# Designing an antibody Fv against a DnaA C-terminal domain protein

The target is a bacterial chromosomal replication initiator DnaA C-terminal domain-containing protein.

Target sequence: MSIDQVLSAVSEHTGVSVDRIIGKRRDQATAEARRIAMYMLREDAHLTSTRVGQAIGGKDHSTVLYAQKRFEQLMEIDSSKRDHLAAIRNILTRSRRVPTQAH

Starting Fv, numbered sequentially along each chain: VH: EVQLLESGGGLVQPGGSLRLSCGASGFTFSKYTMSWVRQAPQKGLEWVSGISAEGDTTNYADSVKGRFTISRDNSRNTVYLQMNSLRAEDTAIYYCAKASHEGDYILIPNSLDPWGQGTLVTVSS VL: DIVMTQSPDSLAVSLGERATINCKSSQSLQDPDDGYNDLAWYQQKPGQPPKVLISWASKRASGVPDRFSGSGSGTDFTLTINSLQAEDVAVYFCQQYMSVHLTFGQGTRLEIK

The two are predicted to dock like this:
Amino acid sequence: MSIDQVLSAVSEHTGVSVDRIIGKRRDQATAEARRIAMYMLREDAHLTSTRVGQAIGGKDHSTVLYAQKRFEQLMEIDSSKRDHLAAIRNILTRSRRVPTQAH
Amino acid sequence: EVQLLESGGGLVQPGGSLRLSCGASGFTFSKYTMSWVRQAPQKGLEWVSGISAEGDTTNYADSVKGRFTISRDNSRNTVYLQMNSLRAEDTAIYYCAKASHEGDYILIPNSLDPWGQGTLVTVSS
Amino acid sequence: DIVMTQSPDSLAVSLGERATINCKSSQSLQDPDDGYNDLAWYQQKPGQPPKVLISWASKRASGVPDRFSGSGSGTDFTLTINSLQAEDVAVYFCQQYMSVHLTFGQGTRLEIK
């Protein structure tokens, strides 16, 4: 699973462009999409926190670790966080299939 | 049922030392940050120290830094507080407390649930 | 360190009436990315350890009666006890967990009028 696949899936679900997700803007919608992307790059793409930070606006690895653990805590108390994650994972599953597009 | 049981309190002279222990049961101890919080007689609560789930990160209140050392033994489900160079102002009930959420990578700030019953430390000449 | 200030220091409320306790922090406890507030409320009855009532400013802990509610955001927070009962006589503390250096309010003593 690639960085581009995760970022595209987050972008599709949230409506926040990939350029905004990897940028430095801090409006609420962009900040949330970026946090979800950091979490999924760690958990679903299995990247190191350093590599995720490089992919997402040059963030320090400790910022990535904090974002990951914060999202985990919030998923325990807020079902909408779990719902967002599930929806994005469904997008990734459809994107990673080998469709019969060759025909 | 989550249980935390502190021990090791007692009467000690200024400049003395004590080691507090907190035995834990009813949860996966190695997945949670643990804290010590103290309460002087008829006073408020003061966080003293915290330790990450794996024990690799520790933090201390300025009032105890350099004198107190927190540690844990995940194989014994126990957290410790070594208190050296004790002062009269260290007189308090010392509570062991569990972070409400898992924190297995880094020390993550959290609310505390549950707390132990506490153990009394009295520093008096 | 983040300073937590409660008001009032003590109050007396009649059984069945509403008690209101305020907590103010020296800086915002609201995470700018997710909007959640890193604040908890504790109840401490005489001779007992503190017990968490509310976390995340407004989420009741398991087993906590509905008459306890938390509200507020940023720097100003409120614990409300609707229909006060005799067993609610206690000291109440707010606590921030935005910093690894946890800090507590000075406490509010609640008594029956």
């Amino acid at each position: 699973m690639s960085i581009d696949q995760v970022l595209s899936a987050v972008s599709e679900h949230t409506g926040v462009s990939v350029d905004r997700i990897i940028g430095k803007r801090r409006d609420q919608a962009t900040a949330e999409a970026r946090r979800i992307a950091m979490y999924m790059l760690r958990e679903d793409a299995h990247l190191t926190s350093t590599r995720v930070g490089q992919a997402i606006g040059g963030k320090d690895h400790s910022t990535v670790l904090y974002a990951q653990k914060r999202f985990e805590q919030l998923m325990e108390i807020d079902s909408s966080k779990r719902d967002h994650l599930a929806a994005i994972r469904n997008i990734l599953t459809r994107s990673r299939r080998v469709p019969t597009q060759a025909h | 049922e989550v249980q935390l049981l502190e021990s090791g309190g007692g009467l000690v002279q200024p400049g003395g030392s004590l080691r507090l222990s907190c035995g834990a049961s009813g949860f996966t101890f190695s997945k949670y940050t643990m804290s010590w919080v103290r309460q002087a007689p008829q006073k408020g609560l003061e966080w003293v120290s915290g330790i990450s789930a794996e024990g690799d990160t520790t933090n201390y209140a300025d009032s105890v830094k350099g004198r107190f050392t927190i540690s844990r033994d995940n194989s014994r489900n126990t957290v410790y507080l070594q208190m050296n160079s004790l002062r009269a102002e260290d007189t308090a009930i010392y509570y062991c407390a569990k972070a409400s959420h898992e924190g297995d990578y880094i020390l993550i700030p959290n609310s505390l649930d549950p707390w132990g019953q506490g153990t009394l430390v009295t520093v008096s000449s | 360190d983040i300073v937590m200030t409660q008001s009032p220091d003590s109050l007396a409320v009649s059984l069945g009436e509403r008690a209101t306790i305020n907590c103010k922090s020296s800086q915002s406890l609201q995470d700018p990315d997710d909007g959640y507030n890193d604040l908890a409320w504790y109840q401490q009855k005489p001779g007992q350890p503190p017990k968490v009532l509310i976390s995340w400013a407004s989420k009741r802990a398991s087993g906590v009666p509905d008459r306890f509610s938390g509200s507020g955001s940023g720097t100003d927070f409120t614990l409300t006890i609707n229909s006060l009962q005799a067993e609610d006589v206690a000291v109440y503390f707010c606590q921030q967990y935005m910093s690894v250096h946890l800090t507590f309010g000075q406490g509010t003593r609640l008594e029956i009028k």

All structures and outcomes here are computed predictions, not laboratory measurements.

Variant 1. The change is L:D34Y (L: and H: mark the binder's light and heavy chains; target residues have no prefix). L:Asp34, in CDR-L1, forms salt bridges with Arg35 and Arg70 and rests against Leu74. By the model's reckoning, this variant is a far weaker binder than the starting Fv, which remains the working design. It cannot be placed reliably on the target, probably because a bulky, neutral ring cannot replace a carboxylate shared by two arginines.

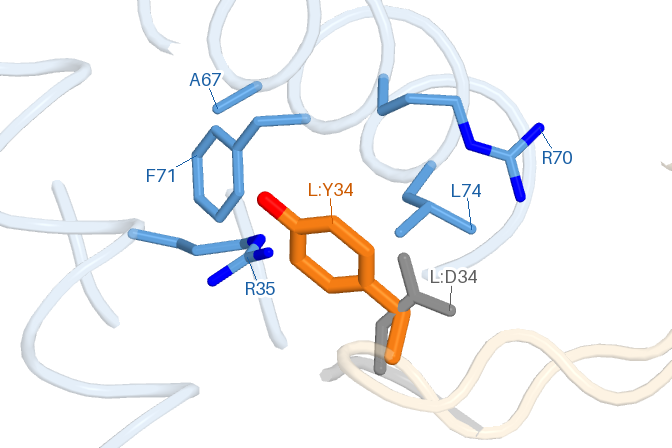
L:D34Y, with the old side chain gray, the new one orange, and target residues including Arg35, Arg70 and Leu74 blue. Here and below, any dashes link polar atoms that lie close in one sampled model; the text follows the consensus of the predictions, so the two can differ.

Variant 2. Here L:D31E, L:D33P and L:Y36F are examined, all in CDR-L1. L:Asp31 pairs with Arg35 and Arg70 and hydrogen-bonds to Tyr66, while L:Asp33 pairs with Arg26 and Arg35. L:Tyr36 lies against Leu74, Ile77 and Asp78, hydrogen-bonding to the last. Predicted binding is greatly diminished, and no dependable pose emerges. Proline may distort the loop, and phenylalanine lacks tyrosine's hydroxyl, but the effects cannot be separated.

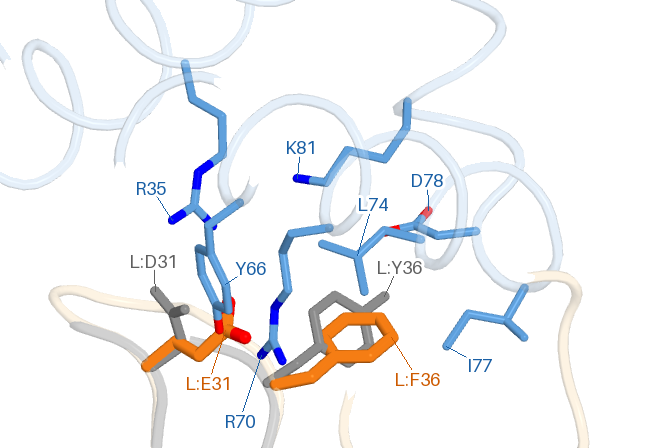
L:Y36F and L:D31E, overlaid on the working design's pose near Arg35, Tyr66, Arg70 and Asp78.

Variant 3. This combines H:G103E, L:D34H and L:Y36F. H:Gly103, in CDR-H3, only grazes Lys69, whereas L:Asp34 holds two arginines and L:Tyr36 bonds to Asp78. The computed verdict is a severely impaired binder, with no trustworthy placement. Losing the L:Asp34 charge is a plausible cause, given variant 1, though the other changes may contribute.

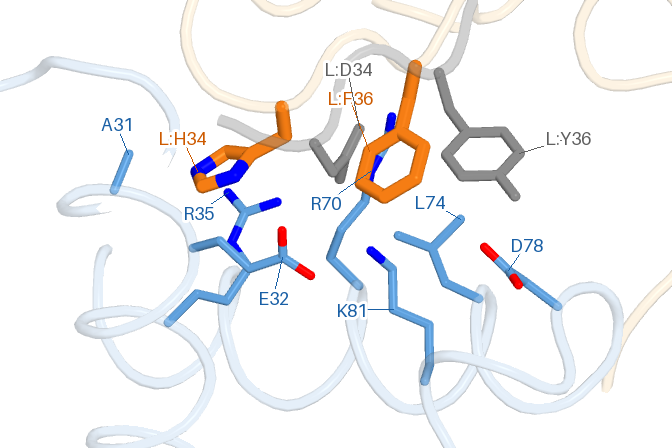
L:Y36F and L:D34H, overlaid on the working design's pose near Arg35, Arg70, Leu74 and Asp78.

Variant 4. L:W56L replaces the CDR-L2 tryptophan that covers Arg70, Gln73, Leu74 and Ile77. The model calls binding greatly weakened relative to the working design and finds no convincing pose. Leucine is also hydrophobic, but probably too small to span this stretch of helix as the indole ring does.

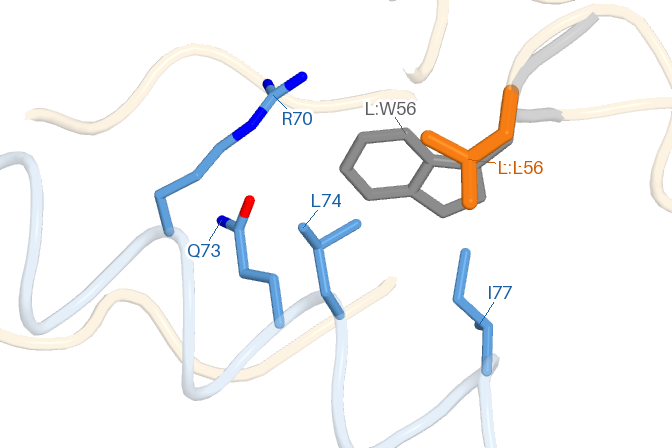
L:W56L, overlaid on the working design's pose beside Arg70, Gln73, Leu74 and Ile77.

Variant 5. L:D33V removes the CDR-L1 aspartate that pairs with Arg26 and Arg35 and touches Ala31. By the model's reckoning, this is a stronger binder, and it becomes the working design. Valine nestles against Ala31, Glu32 and Arg35 and makes a backbone hydrogen bond to Gln28. Elsewhere, Lys69 loses its contacts with H:Asp104 and H:Tyr105 but gains a backbone hydrogen bond with H:Glu102. A small nonpolar group may suit this spot better than an acid close to Glu32, even at the cost of two salt bridges.

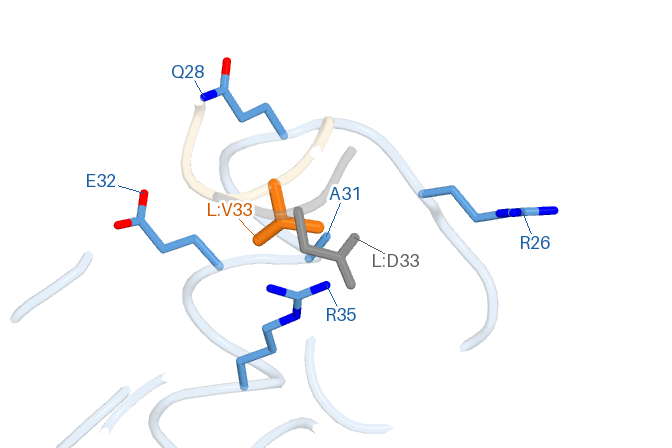
L:D33V among Arg26, Gln28, Ala31, Glu32 and Arg35.

Variant 6. Here L:D38L is examined, at a CDR-L1 aspartate that forms a salt bridge with Arg70. Predicted binding is sharply diminished. Leucine still touches Arg70, which gains a backbone hydrogen bond with H:Pro109, but L:Asp34 now sits near the like-charged Glu32, and hydrogen bonds from H:Glu102 to Lys69 and H:Asn110 to Gln73 disappear. The likely lesson is that Arg70 needs its charge balanced here, which packing cannot do.

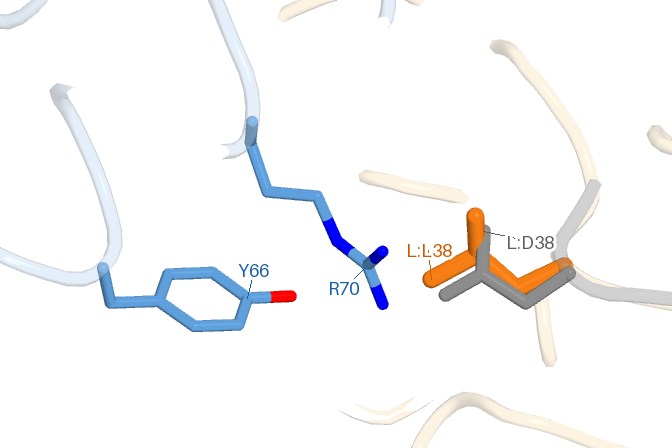
L:D38L beside Tyr66 and Arg70.

Variant 7. The changes are H:G103R, H:I106V and L:V33H. In CDR-H3, H:Gly103 skims Lys69 and H:Ile106 leans on Leu65; L:Val33 sits against Ala31, Glu32 and Arg35. The predicted verdict is a much poorer binder. H:Arg103 scarcely reaches Lys69 and Gln73, H:Val106 keeps Leu65, and H:Glu102 loses its bond to Lys69. L:His33 touches Ala31 and hydrogen-bonds to Arg35 but gives up Gln28 and Glu32. Either that poorer fit or the positive charge near Lys69 could contribute.

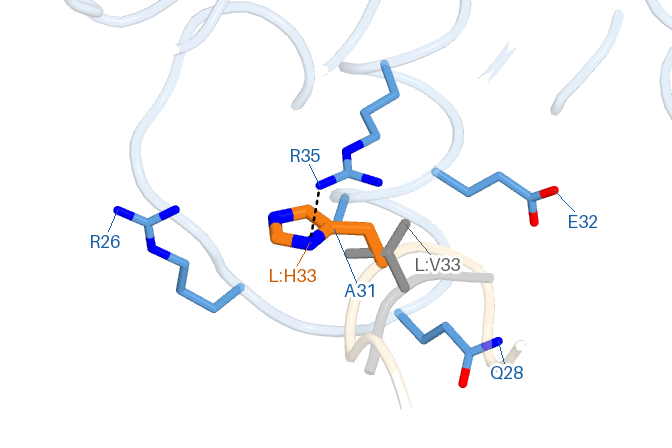
L:V33H with Gln28, Ala31, Glu32 and Arg35.

Variant 8. H:G103S and H:N110R in CDR-H3 accompany L:Y36V. H:Gly103 brushes Lys69, H:Asn110 hydrogen-bonds to Gln73, and L:Tyr36 covers Leu74, Ile77 and Asp78. The model calls binding far weaker than the working design's and settles on no clear pose. Valine lacks tyrosine's reach, and arginine may be unwelcome near a basic surface, but neither is tested alone.

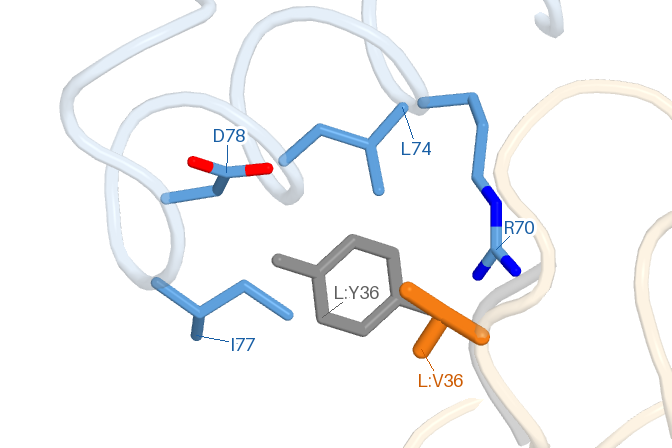
L:Y36V with Arg70, Leu74, Ile77 and Asp78.

Variant 9. This joins H:I108Y, L:P32Y and L:Y36R. H:Ile108 in CDR-H3 presses against Lys69, L:Pro32 in CDR-L1 just reaches Gln28, and L:Tyr36 lies over Leu74, Ile77 and Asp78. By the model's reckoning, the variant binds far more weakly, and its position is uncertain. Two added rings might crowd the interface, while arginine would put a charge on a largely nonpolar patch.

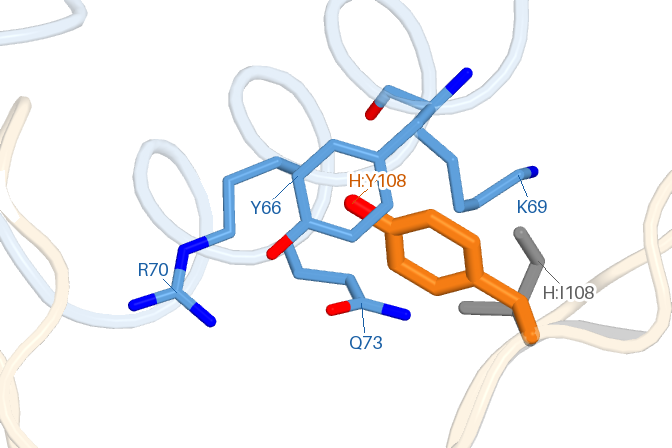
H:I108Y, overlaid on the working design's pose near Tyr66, Lys69, Arg70 and Gln73.

Variant 10. Here H:G103K and L:D34N are examined, replacing the glycine beside Lys69 and the aspartate that bridges Arg35 and Arg70. Expected binding is greatly diminished, with no reliable pose to inspect. Asparagine keeps aspartate's size without its charge, which suggests that the charge matters, although the added lysine may share the blame.

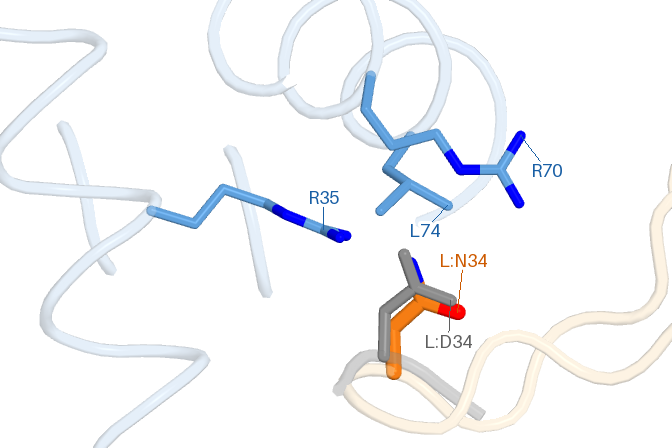
L:D34N with Arg35, Arg70 and Leu74.

Variant 11. H:G103K now comes with L:Y36D. The glycine makes only glancing contact with Lys69, while the tyrosine meets Leu74 and Ile77 and bonds to Asp78. The computed verdict is a badly impaired binder that cannot be positioned with confidence. Aspartate would surrender the ring's packing and might repel Asp78, just as the new lysine might repel Lys69.

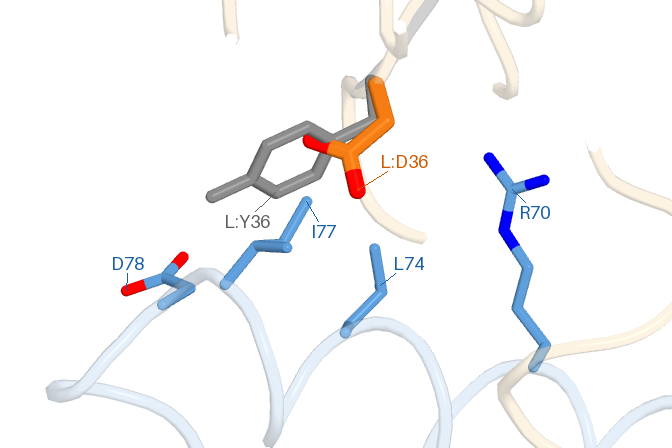
L:Y36D, overlaid on the working design's pose near Leu74, Ile77 and Asp78.

Variant 12. H:I106L swaps the CDR-H3 isoleucine resting on Leu65 for its isomer. The model calls binding essentially unchanged, and the working design keeps isoleucine. Leucine makes no lasting target contact, while L:Tyr36 gains a backbone hydrogen bond to Arg70. Either the Leu65 contact is worth little or the new bond offsets its loss.

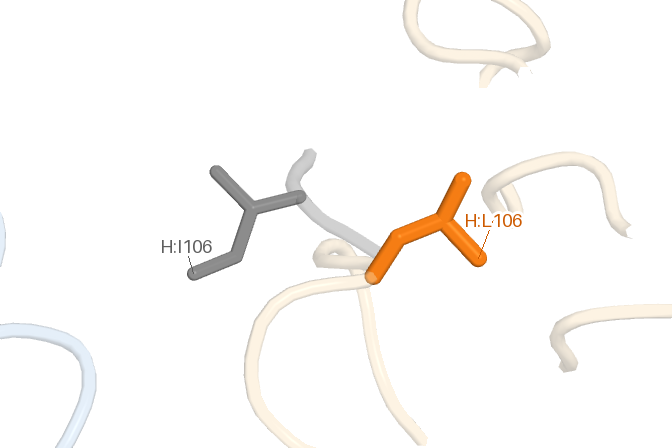
H:I106L, with the two binders superimposed and no target residue near enough to draw.

Variant 13. L:D31E is paired with L:M98R. In the working design, L:Asp31 forms salt bridges with Arg35 and Arg70, and L:Met98 in CDR-L3 has no consistent contact. By the model's reckoning, this is a stronger binder, and both changes are carried forward. L:Glu31 keeps the Arg35 bridge and still lies against Arg70, though without that salt bridge. Both new residues hydrogen-bond to Tyr66, which may outweigh L:Arg98's closeness to the like-charged Arg70 and the loss of H:Glu102's bond to Lys69. Neither change can be credited alone.

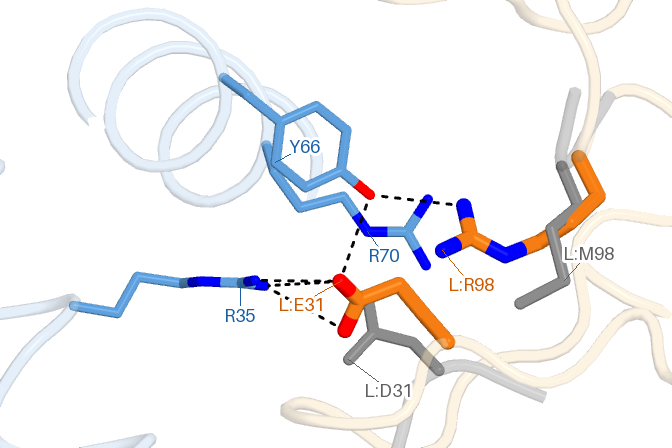
L:D31E and L:M98R with Arg35, Tyr66 and Arg70.

Variant 14. Here H:H101G, H:D104G and H:I106P are examined, all in CDR-H3. In the current working design, H:His101 touches Gln73 and hydrogen-bonds to Glu76, H:Asp104 again pairs with Lys69, and H:Ile106 has no stable contact. Predicted binding is enhanced, and all three changes join the working design. The glycines hardly touch the target, but proline sits against Leu65 and Lys69. New backbone hydrogen bonds link H:Pro109 to Gln73 and H:Glu102 to Glu76, despite the two glutamates' like charges, while L:Trp56 loses touch with Arg70. Flexible glycines and a rigid proline may together let the loop settle more closely on the helix.

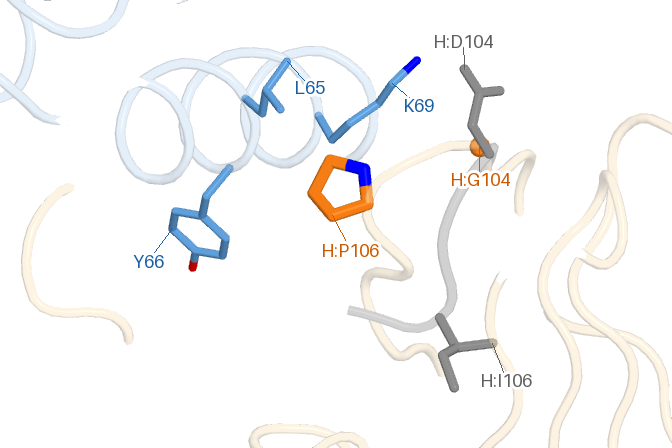
H:I106P and H:D104G, with the two binders superimposed near Leu65, Tyr66 and Lys69.

Variant 15. H:P106T and L:R98K replace the proline on Leu65 and Lys69 and the arginine bonded to Tyr66. The predicted verdict is an impaired binder. Neither new residue holds a target contact, and L:Glu31 also loses its bond to Tyr66, although L:Val33 regains its backbone bond to Gln28. Threonine may loosen the loop, and lysine keeps arginine's charge but probably not its hydrogen-bonding geometry.

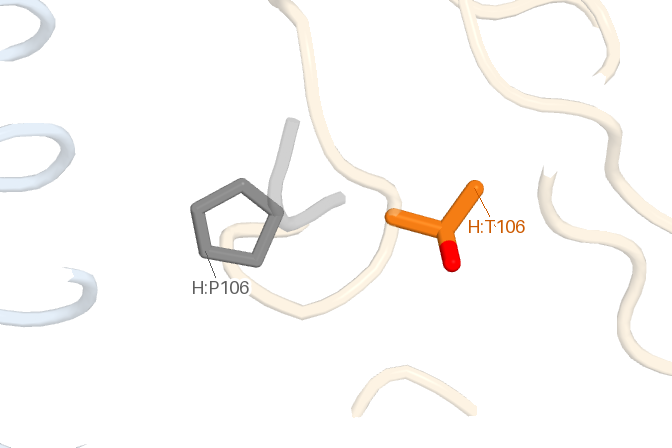
H:P106T, with the two binders superimposed and no target residue within drawing range.

Variant 16. H:N110K alters a CDR-H3 asparagine that now only brushes Gln73. The model calls binding weakened relative to the working design, so asparagine stays. Lysine touches Gln73 just as lightly, and its own contacts do not explain the result. H:Glu102 loses its backbone bond to Glu76, which may point to an indirect shift in the loop.

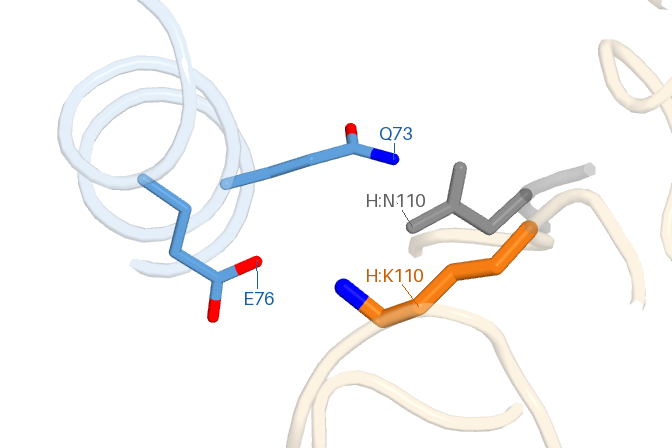
H:N110K with Gln73 and Glu76.

The best design overall is variant 14, predicted to bind far better than the start and modelled with a confident interface. It carries H:H101G, H:D104G, H:I106P, L:D31E, L:D33V and L:M98R.

Final sequence: VH: EVQLLESGGGLVQPGGSLRLSCGASGFTFSKYTMSWVRQAPQKGLEWVSGISAEGDTTNYADSVKGRFTISRDNSRNTVYLQMNSLRAEDTAIYYCAKASGEGGYPLIPNSLDPWGQGTLVTVSS VL: DIVMTQSPDSLAVSLGERATINCKSSQSLQEPVDGYNDLAWYQQKPGQPPKVLISWASKRASGVPDRFSGSGSGTDFTLTINSLQAEDVAVYFCQQYRSVHLTFGQGTRLEIK

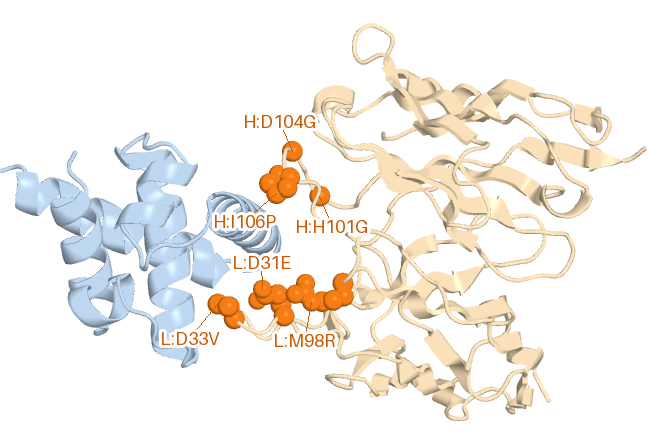
The whole final complex, with the target pale blue, the binder pale orange and side chains that differ from the start as orange spheres.

Against this target, the predictions favor an acidic CDR-L1 facing Arg35 and Arg70: aspartate at L:34 and L:38, and an acid at L:31, where glutamate alongside L:Arg98 also engages Tyr66. At L:33 they prefer small, nonpolar valine to aspartate. Over Leu74 and Ile77 they favor broad aromatic side chains, L:Trp56 and L:Tyr36, with the tyrosine also bonding to Asp78. The case for L:Tyr36 is less direct, since it is only ever changed along with other residues.

In CDR-H3, the predictions appear to reward shape: H:Tyr105, H:Pro106 and H:Ile108 lying along Leu65, Tyr66 and Lys69, glycines at H:101 and H:104, and backbone hydrogen bonds to Gln73 and Glu76. They argue against removing the charge at L:34 or L:38, shrinking L:Trp56, or putting a basic residue at H:110. Every variant that replaces H:Gly103 also fares far worse, though always with other changes, so keeping that glycine is the cautious choice.